Target, a WYL domain-containing protein from unclassified Chitinophagaceae (possibly a single domain of it): MHLEFSRMVQFSLLVKAGNRVREFNFRKLRNPGEEQLTVNVCDERGDRILFDMHKRDGNWRIAAAGLPPWITQSEEQIRSAVEQELTRW

Starting nanobody: QVQLVESGGGLVQAGGSLRLSCAASGFIVRLHVMAWYRQAPGKEREWVAAIGRPSDLTKYADSVKGRFTISRDNAKNTVYLQMNSLKPEDTAVYYCYVEIGGDYWGQGTQVTVSA

Computed backbone of the complex, before any changes:
Amino acid sequence: MHLEFSRMVQFSLLVKAGNRVREFNFRKLRNPGEEQLTVNVCDERGDRILFDMHKRDGNWRIAAAGLPPWITQSEEQIRSAVEQELTRW
Amino acid sequence: QVQLVESGGGLVQAGGSLRLSCAASGFIVRLHVMAWYRQAPGKEREWVAAIGRPSDLTKYADSVKGRFTISRDNAKNTVYLQMNSLKPEDTAVYYCYVEIGGDYWGQGTQVTVSA
């Protein structure tokens, strides 16, 4: 499921990150660049972690440092889920 | 105080159906990712299904896709697991789970599927 606004698309995906399934929330500008996603996910304390993903060499990559291992170690699962969702558009 | 209480388990023949319920208190279920896990004798607890904040945002383990459905009744603050076409391999204790500043598990409900 995703929500559309005049110049931005939002969608959410459940991704198994380690032994937990977490809800990742994405924003993608509909037109400019098309190679950037703004992502947020709640951590175990309920705090929101925000980071960007950029498409490089045909692959979506996390564009941030200092993220918890359960995010960085799950990059392939996140990438796969994002690409599957974006293909449906 | 976060509490999760599972119910609906029992003994059923292969091919049968059961519906599990997870009544939650101390938090609002629709604001969190809720999940079901299960643990068979001698095995590690494994993830089964999850539901996100939108009611149609769901995910399933491959072993249960097409047979199990997770759902939520926000008015009752309750999560369900509809289990159809049950197999002996589904025999386990089923646990409801949420992560809110820590791990919270129910006490579990036994599901036994006879051949």
């Amino acid at each position: 499921m995703h929500l559309e606004f005049s110049r931005m698309v939002q969608f959410s995906l459940l991704v198994k990150a380690g032994n937990r399934v977490r809800e990742f929330n994405f924003r993608k500008l509909r037109n400019p660049g098309e190679e950037q996603l703004t992502v947020n996910v709640c951590d175990e304390r309920g705090d929101r972690i925000l980071f960007d993903m950029h498409k490089r060499d045909g692959n979506w990559r996390i564009a941030a440092a200092g993220l918890p291992p359960w995010i960085t170690q799950s990059e392939e699962q996140i990438r796969s889920a994002v690409e599957q969702e974006l293909t449906r558009w | 105080q976060v509490q999760l209480v599972e119910s609906g388990g029992g003994l059923v023949q292969a091919g049968g159906s059961l519906r599990l319920s997870c009544a939650a208190s101390g938090f609002i279920v629709r604001l969190h990712v809720m999940a079901w896990y299960r643990q068979a004798p001698g095995k590690e607890r494994e993830w089964v299904a999850a539901i996100g904040r939108p009611s149609d945002l769901t995910k399933y383990a491959d072993s249960v896709k097409g047979r199990f459905t997770i759902s939520r009744d926000n008015a009752k603050n309750t999560v369900y697991l509809q289990m159809n076409s049950l197999k002996p391999e589904d025999t386990a204790v089923y646990y409801c789970y949420v992560e809110i500043g820590g791990d919270y598990w129910g006490q579990g409900t036994q599901v036994t599927v006879s051949a």

The site comprises the target's strand residues S12 to K16, R20 to E23, N25, D43, G46 and R48, plus loop residues N19, E44 and R45. The nanobody, numbered sequentially along its chain, meets it with all three CDR loops and some framework. All structures and changes in binding here come from computation, and none has been checked by experiment. Each round makes replacements in the baseline, the best nanobody so far.

What does T58W/E99K, in CDR2 and CDR3, do in the first round?

Prediction: Binding is much weaker, and no reliable complex emerges. Binder T58 only grazes target L14, whereas E99 forms a salt bridge with target R22 and packs against E44. Lysine would face the arginine with a like charge, although the bulky tryptophan may also contribute.

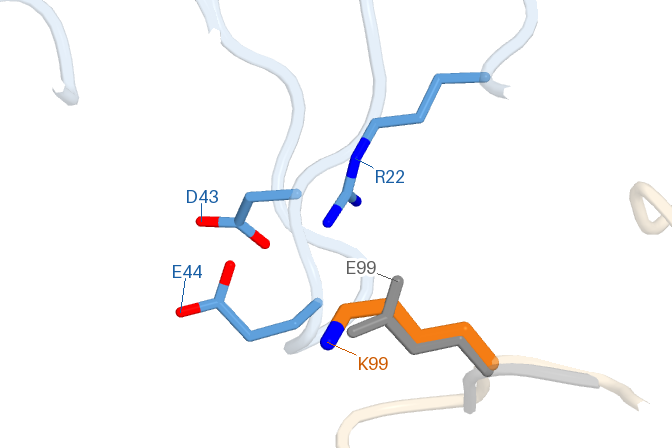
E99K overlaid on the baseline pose near target R22, D43 and E44, with the old side chain gray, the new one orange and target residues blue. These views use one predicted model apiece and draw its polar contacts as dashes; only those that persist from model to model count as bonds in the text.

How does E99L/G101Y fare, with both replacements in CDR3?

Prediction: The pair greatly diminishes binding and leaves the pose uncertain. Leucine cannot keep the salt bridge to target R22, and tyrosine adds a ring where binder G101 makes a backbone hydrogen bond with target E44. Either could be responsible.

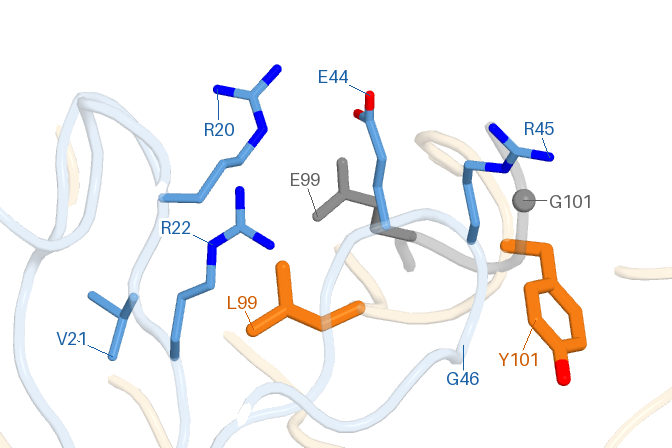
E99L/G101Y with target R20 to R22 and E44 to G46.

Does I28T, in CDR1, make a difference?

Prediction: It is tolerated, with binding about the same, and is not carried forward. Neither isoleucine nor threonine keeps steady contact with the target, which probably explains the indifference.

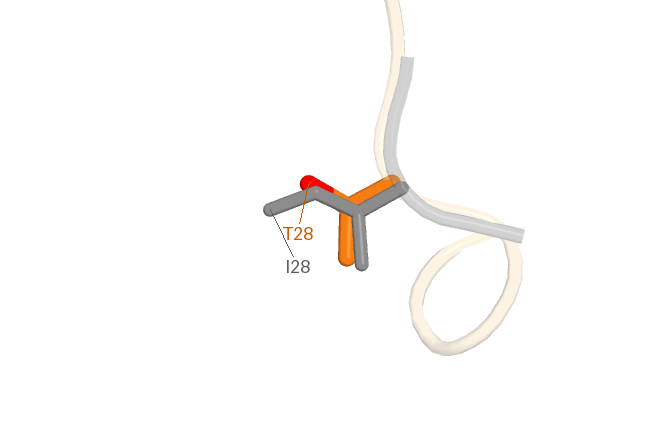
I28T, with no target residue near enough to draw.

What happens with T58Y in CDR2?

Prediction: Binding is far weaker, with no dependable pose. The threonine hardly touches target L14, so lost contacts do not explain this. An aromatic ring may disturb how CDR2 sits.

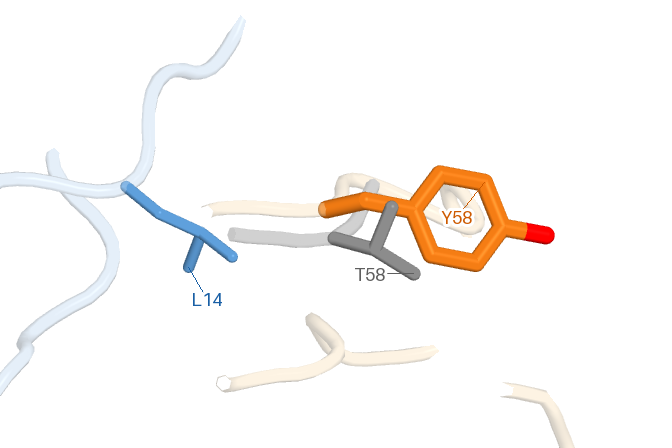
T58Y beside target L14.

And I100V, in CDR3?

Prediction: Binding is essentially unchanged, and the baseline stays. Isoleucine brushes target E44, while the shorter valine has no steady contact. Neighboring binder G101 loses its backbone hydrogen bond to E44, at little apparent cost.

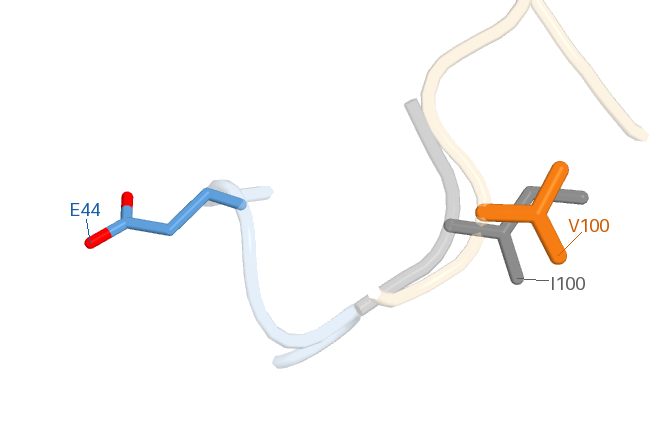
I100V beside target E44.

What follows from D103W, also in CDR3?

Prediction: It is severely damaging, and the complex cannot be modelled with confidence. Binder D103 forms a salt bridge with target R20. Tryptophan both removes the charge and adds considerable bulk, and this round cannot separate the two.

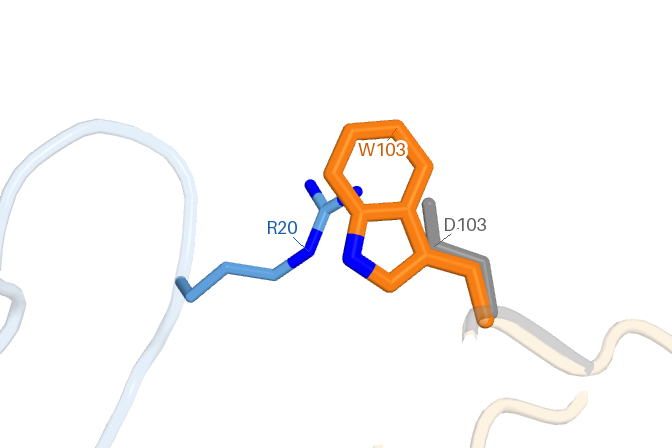
D103W overlaid on the baseline pose near target R20.

How does I100G compare with the baseline?

Prediction: Binding is weaker. Glycine only skims target D43 to G46, and other binder contacts disappear: V33 with target L14, Y37 with the N19 backbone, and E99 with E44. Since valine is tolerated, a branched side chain may steady CDR3 in a way flexible glycine cannot.

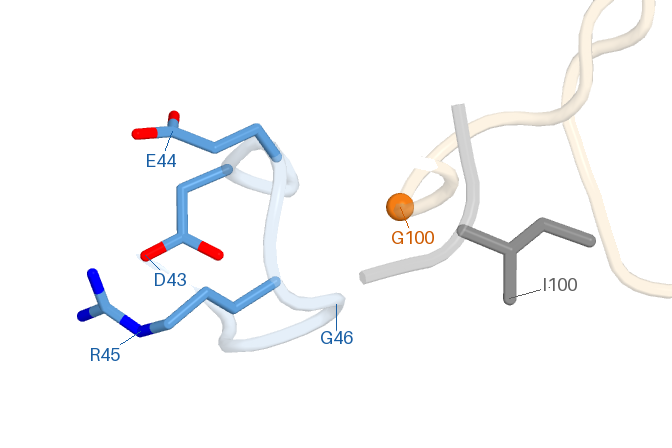
I100G with target D43, E44, R45 and G46.

What about L31D/D56S, in CDR1 and CDR2?

Prediction: The pair is neutral for binding and is not kept. Position 31 has no steady target contact before or after, and serine at 56 gives up only a glancing touch on target M1. Both seem peripheral.

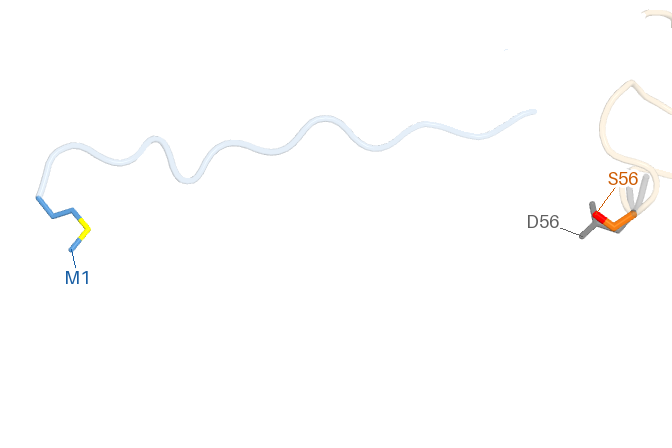
D56S near target M1.

What comes of K59L/G101H, in CDR2 and CDR3?

Prediction: The pair boosts binding and becomes the baseline. Binder K59 packs on target L14 alone, while leucine also reaches V15 and V21, a plausible match of nonpolar surfaces. H101 keeps the backbone hydrogen bond with target E44, packs against R45 and hydrogen-bonds to its backbone. Both gain contacts, so neither can take sole credit.

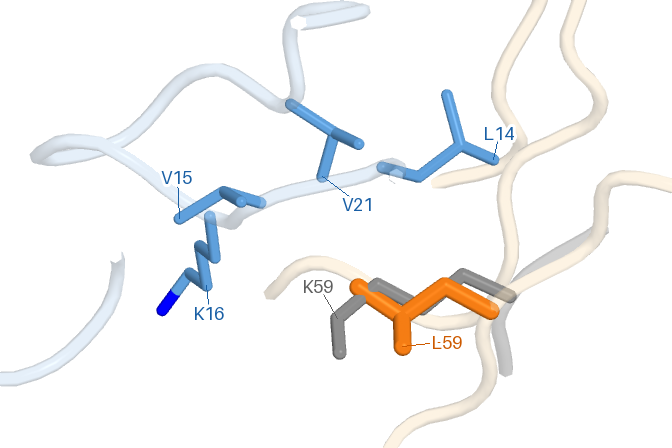
K59L with target L14, V15, K16 and V21.

How does the nanobody respond to V33R/E99R, in CDR1 and CDR3?

Prediction: The change is computed to be highly unfavorable, and no trustworthy pose results. Binder V33 packs on target L14 and E23, where a long, charged side chain may not fit. Arginine at 99 also puts a positive charge in place of the partner of target R22.

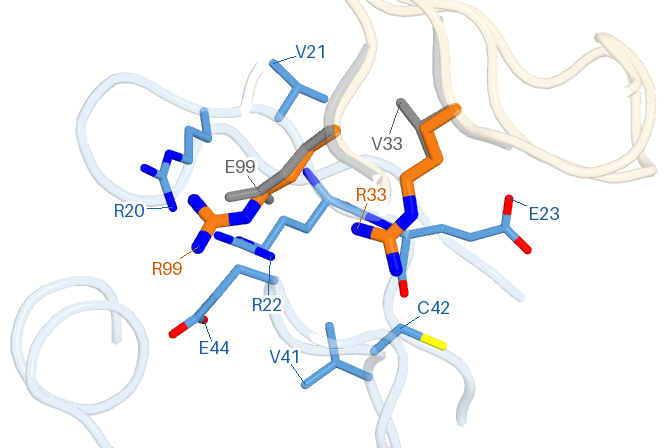
V33R/E99R overlaid on the baseline pose, with target R20 to E23, V41, C42 and E44.

What is the effect of P54A/I100V, in CDR2 and CDR3?

Prediction: Binding is stronger, and both replacements join the baseline. The old residues lightly touch target E23 and E44, respectively, and the new ones have no steady contact, so contacts do not account for the gain. Removing proline might relax CDR2, but I100V was neutral only in an earlier baseline, so its share remains unknown.

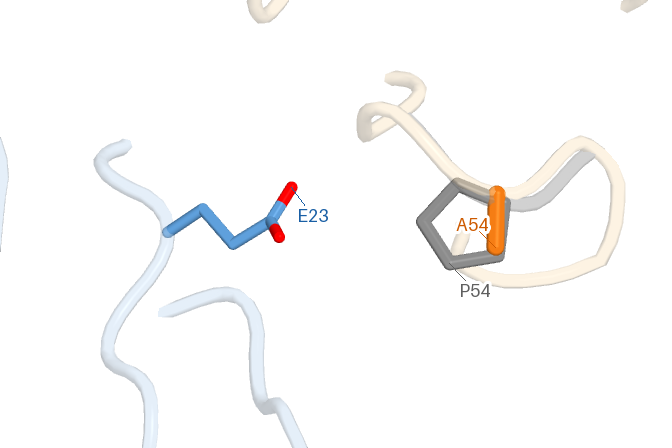
P54A near target E23.

Does L57I, in CDR2, alter anything?

Prediction: It diminishes binding. Isoleucine packs on the same target residues as leucine: S12, L13, L14 and E23. However, binder R53 loses its salt bridge to target E23 and hydrogen bond to N25, and binder L59 loses target V21. Branching closer to the backbone may shift the loop.

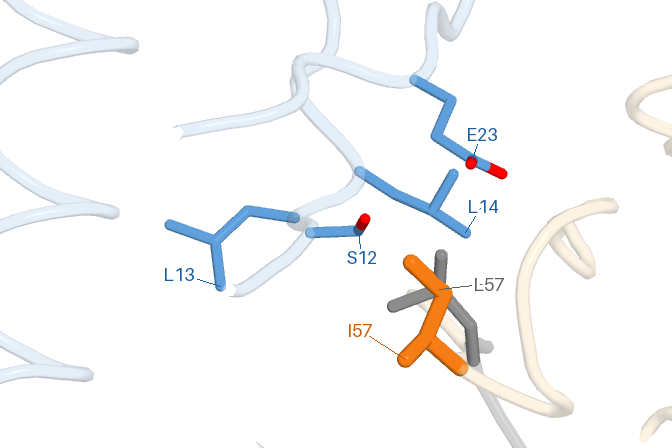
L57I with target S12, L13, L14 and E23.

Where does G52F/L57V, both in CDR2, lead?

Prediction: Binding falls sharply, and the pose is unresolved. Binder G52 lies just against target L14 and E23, perhaps leaving no room for a ring. Valine shortens the side chain that covers target S12 to L14 and branches early, as isoleucine does. Both may hurt.

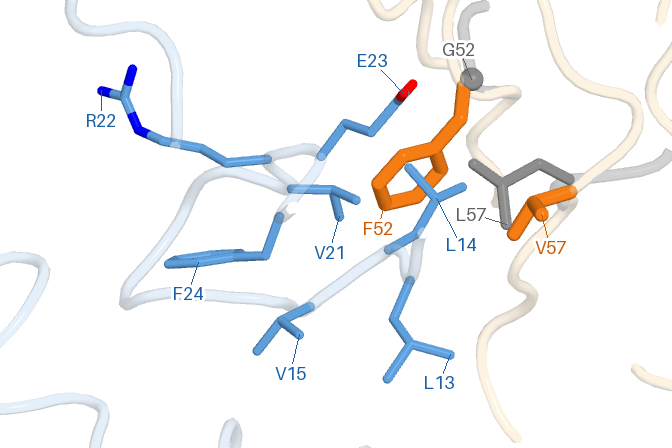
G52F/L57V overlaid on the baseline pose, with target L13 to V15 and V21 to F24.

What does R53I/D103Y bring to CDR2 and CDR3?

Prediction: It is tolerated without a gain, so the baseline stands. I53 retains the packing and backbone hydrogen bond with target E23. It loses the salt bridge there and the hydrogen bond to N25, but also removes a like charge near target R48. Y103 trades the salt bridge with target R20 for packing on E44. Elsewhere, binder A54 gains a backbone hydrogen bond to E23, while V33 stops packing on it. Gains and losses may cancel.

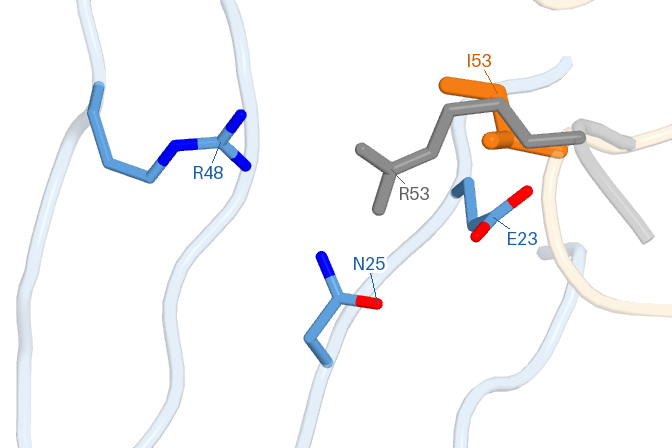
R53I with target E23, N25 and R48.

And D103S on its own?

Prediction: It is advantageous and enters the baseline. The salt bridge with target R20 goes, and serine hydrogen-bonds to target E44 through both backbone and side chain. A small, neutral hydroxyl probably suits that glutamate better than another acid does. This also suggests that lost charge alone does not explain the D103W result.

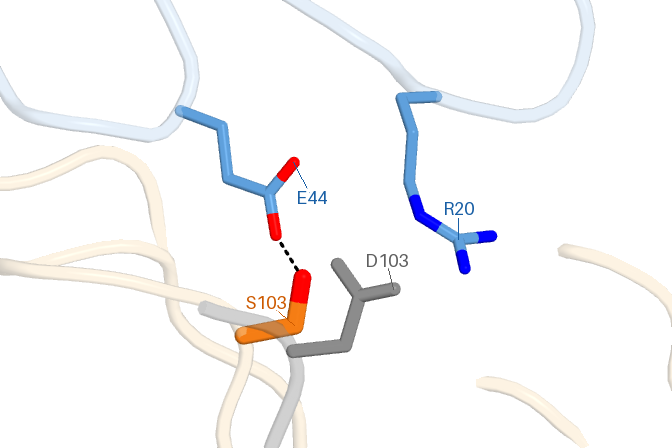
D103S with target R20 and E44.

How does A50L, in CDR2, turn out?

Prediction: Binding is much weaker, with no convincing complex. Binder A50 already packs on target V21 with just a methyl group, and leucine probably overfills the space.

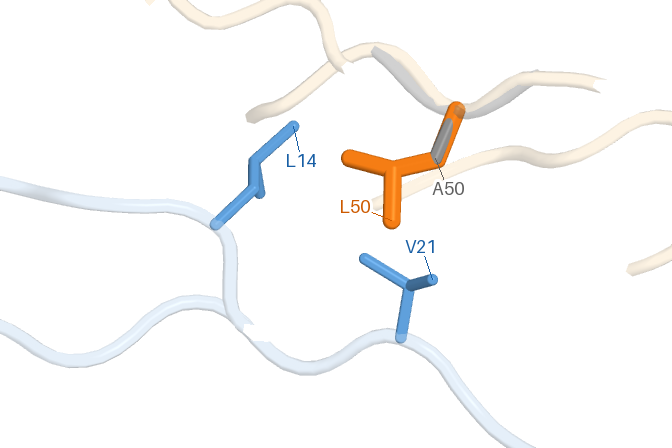
A50L overlaid on the baseline pose near target L14 and V21.

What does L59F do in the same loop?

Prediction: It is strongly damaging, and the nanobody finds no reliable placement. Binder L59 rests on target L14 and V21. Lysine and leucine both fit here, so the broad, rigid ring is the likely obstacle.

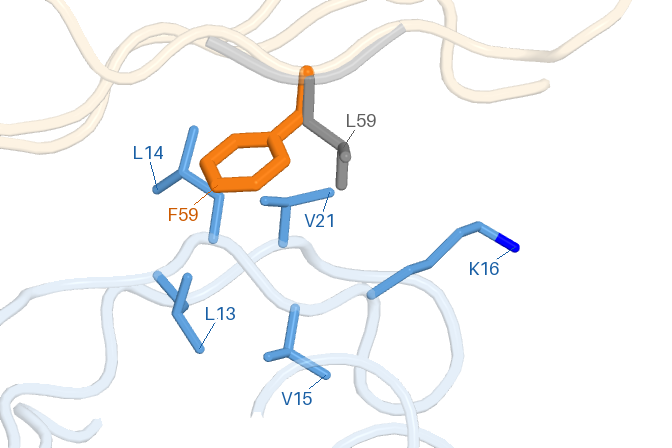
L59F overlaid on the baseline pose, with target L13 to K16 and V21.

What about T58W/E99D, in CDR2 and CDR3?

Prediction: The pair greatly diminishes binding. W58, like threonine, only grazes target L14. The shorter D99 still packs on target E44, but its salt bridge moves from R22 to R20. Binder S103 swaps its hydrogen bonds with E44 for one with R20, and binder Y97 stops packing on R20. This rearrangement may be costly, but T58Y warns that the ring at 58 could be as well.

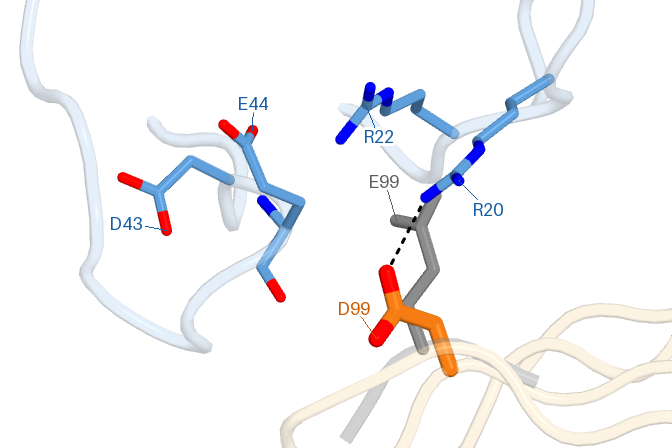
E99D with target R20, R22, D43 and E44.

How does A50I fare in CDR2?

Prediction: It is computed to be very unfavorable, leaving the pose in doubt. As with leucine, a larger side chain probably crowds the spot where alanine meets target V21.

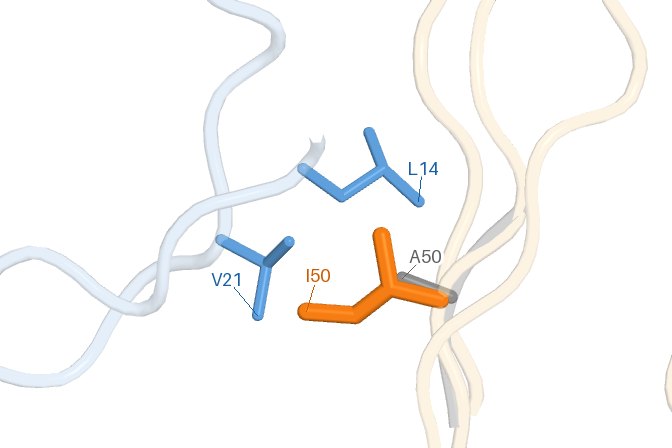
A50I overlaid on the baseline pose near target L14 and V21.

The best design overall carries P54A/K59L/I100V/G101H/D103S. Its modelled interface is confident, and its predicted binding is far stronger than that of the start.

Final nanobody: QVQLVESGGGLVQAGGSLRLSCAASGFIVRLHVMAWYRQAPGKEREWVAAIGRASDLTLYADSVKGRFTISRDNAKNTVYLQMNSLKPEDTAVYYCYVEVHGSYWGQGTQVTVSA

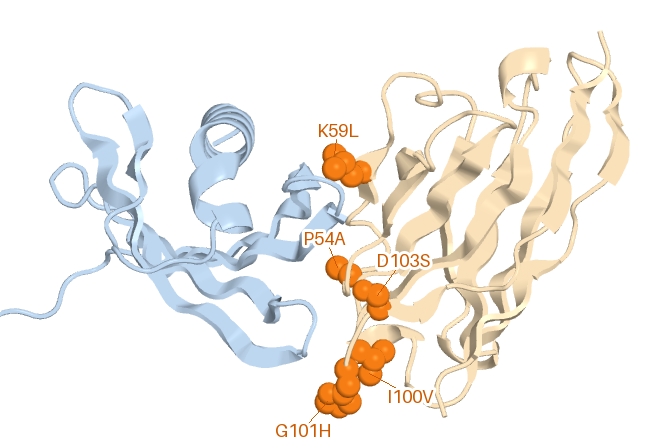
The final complex, with the target pale blue, the binder pale orange and side chains that differ from the start as orange spheres.

So what does this target want from a binder? Over its L14 and V21 patch, the predictions favor closely fitted nonpolar side chains: alanine at 50 and leucine at 57 and 59, alongside V33 and framework W47. Binder R53 engages target E23 and N25, though its charge appears dispensable when position 103 also changes.

On the polar side, the predictions favor glutamate at 99 facing target R22, although it is never replaced alone. They also favor hydrogen bonds to the target's E44 and R45 loop, supplied by binder H101, the G102 backbone and a small, neutral S103. Binder Y37, Y97 and W105 surround target R20.

The predictions argue against larger side chains at 50, aromatic rings at 58 or 59, early branching at 57, glycine at 100 and tryptophan at 103. Bulk at 33 or 52 is also suspect, on the evidence of paired replacements only.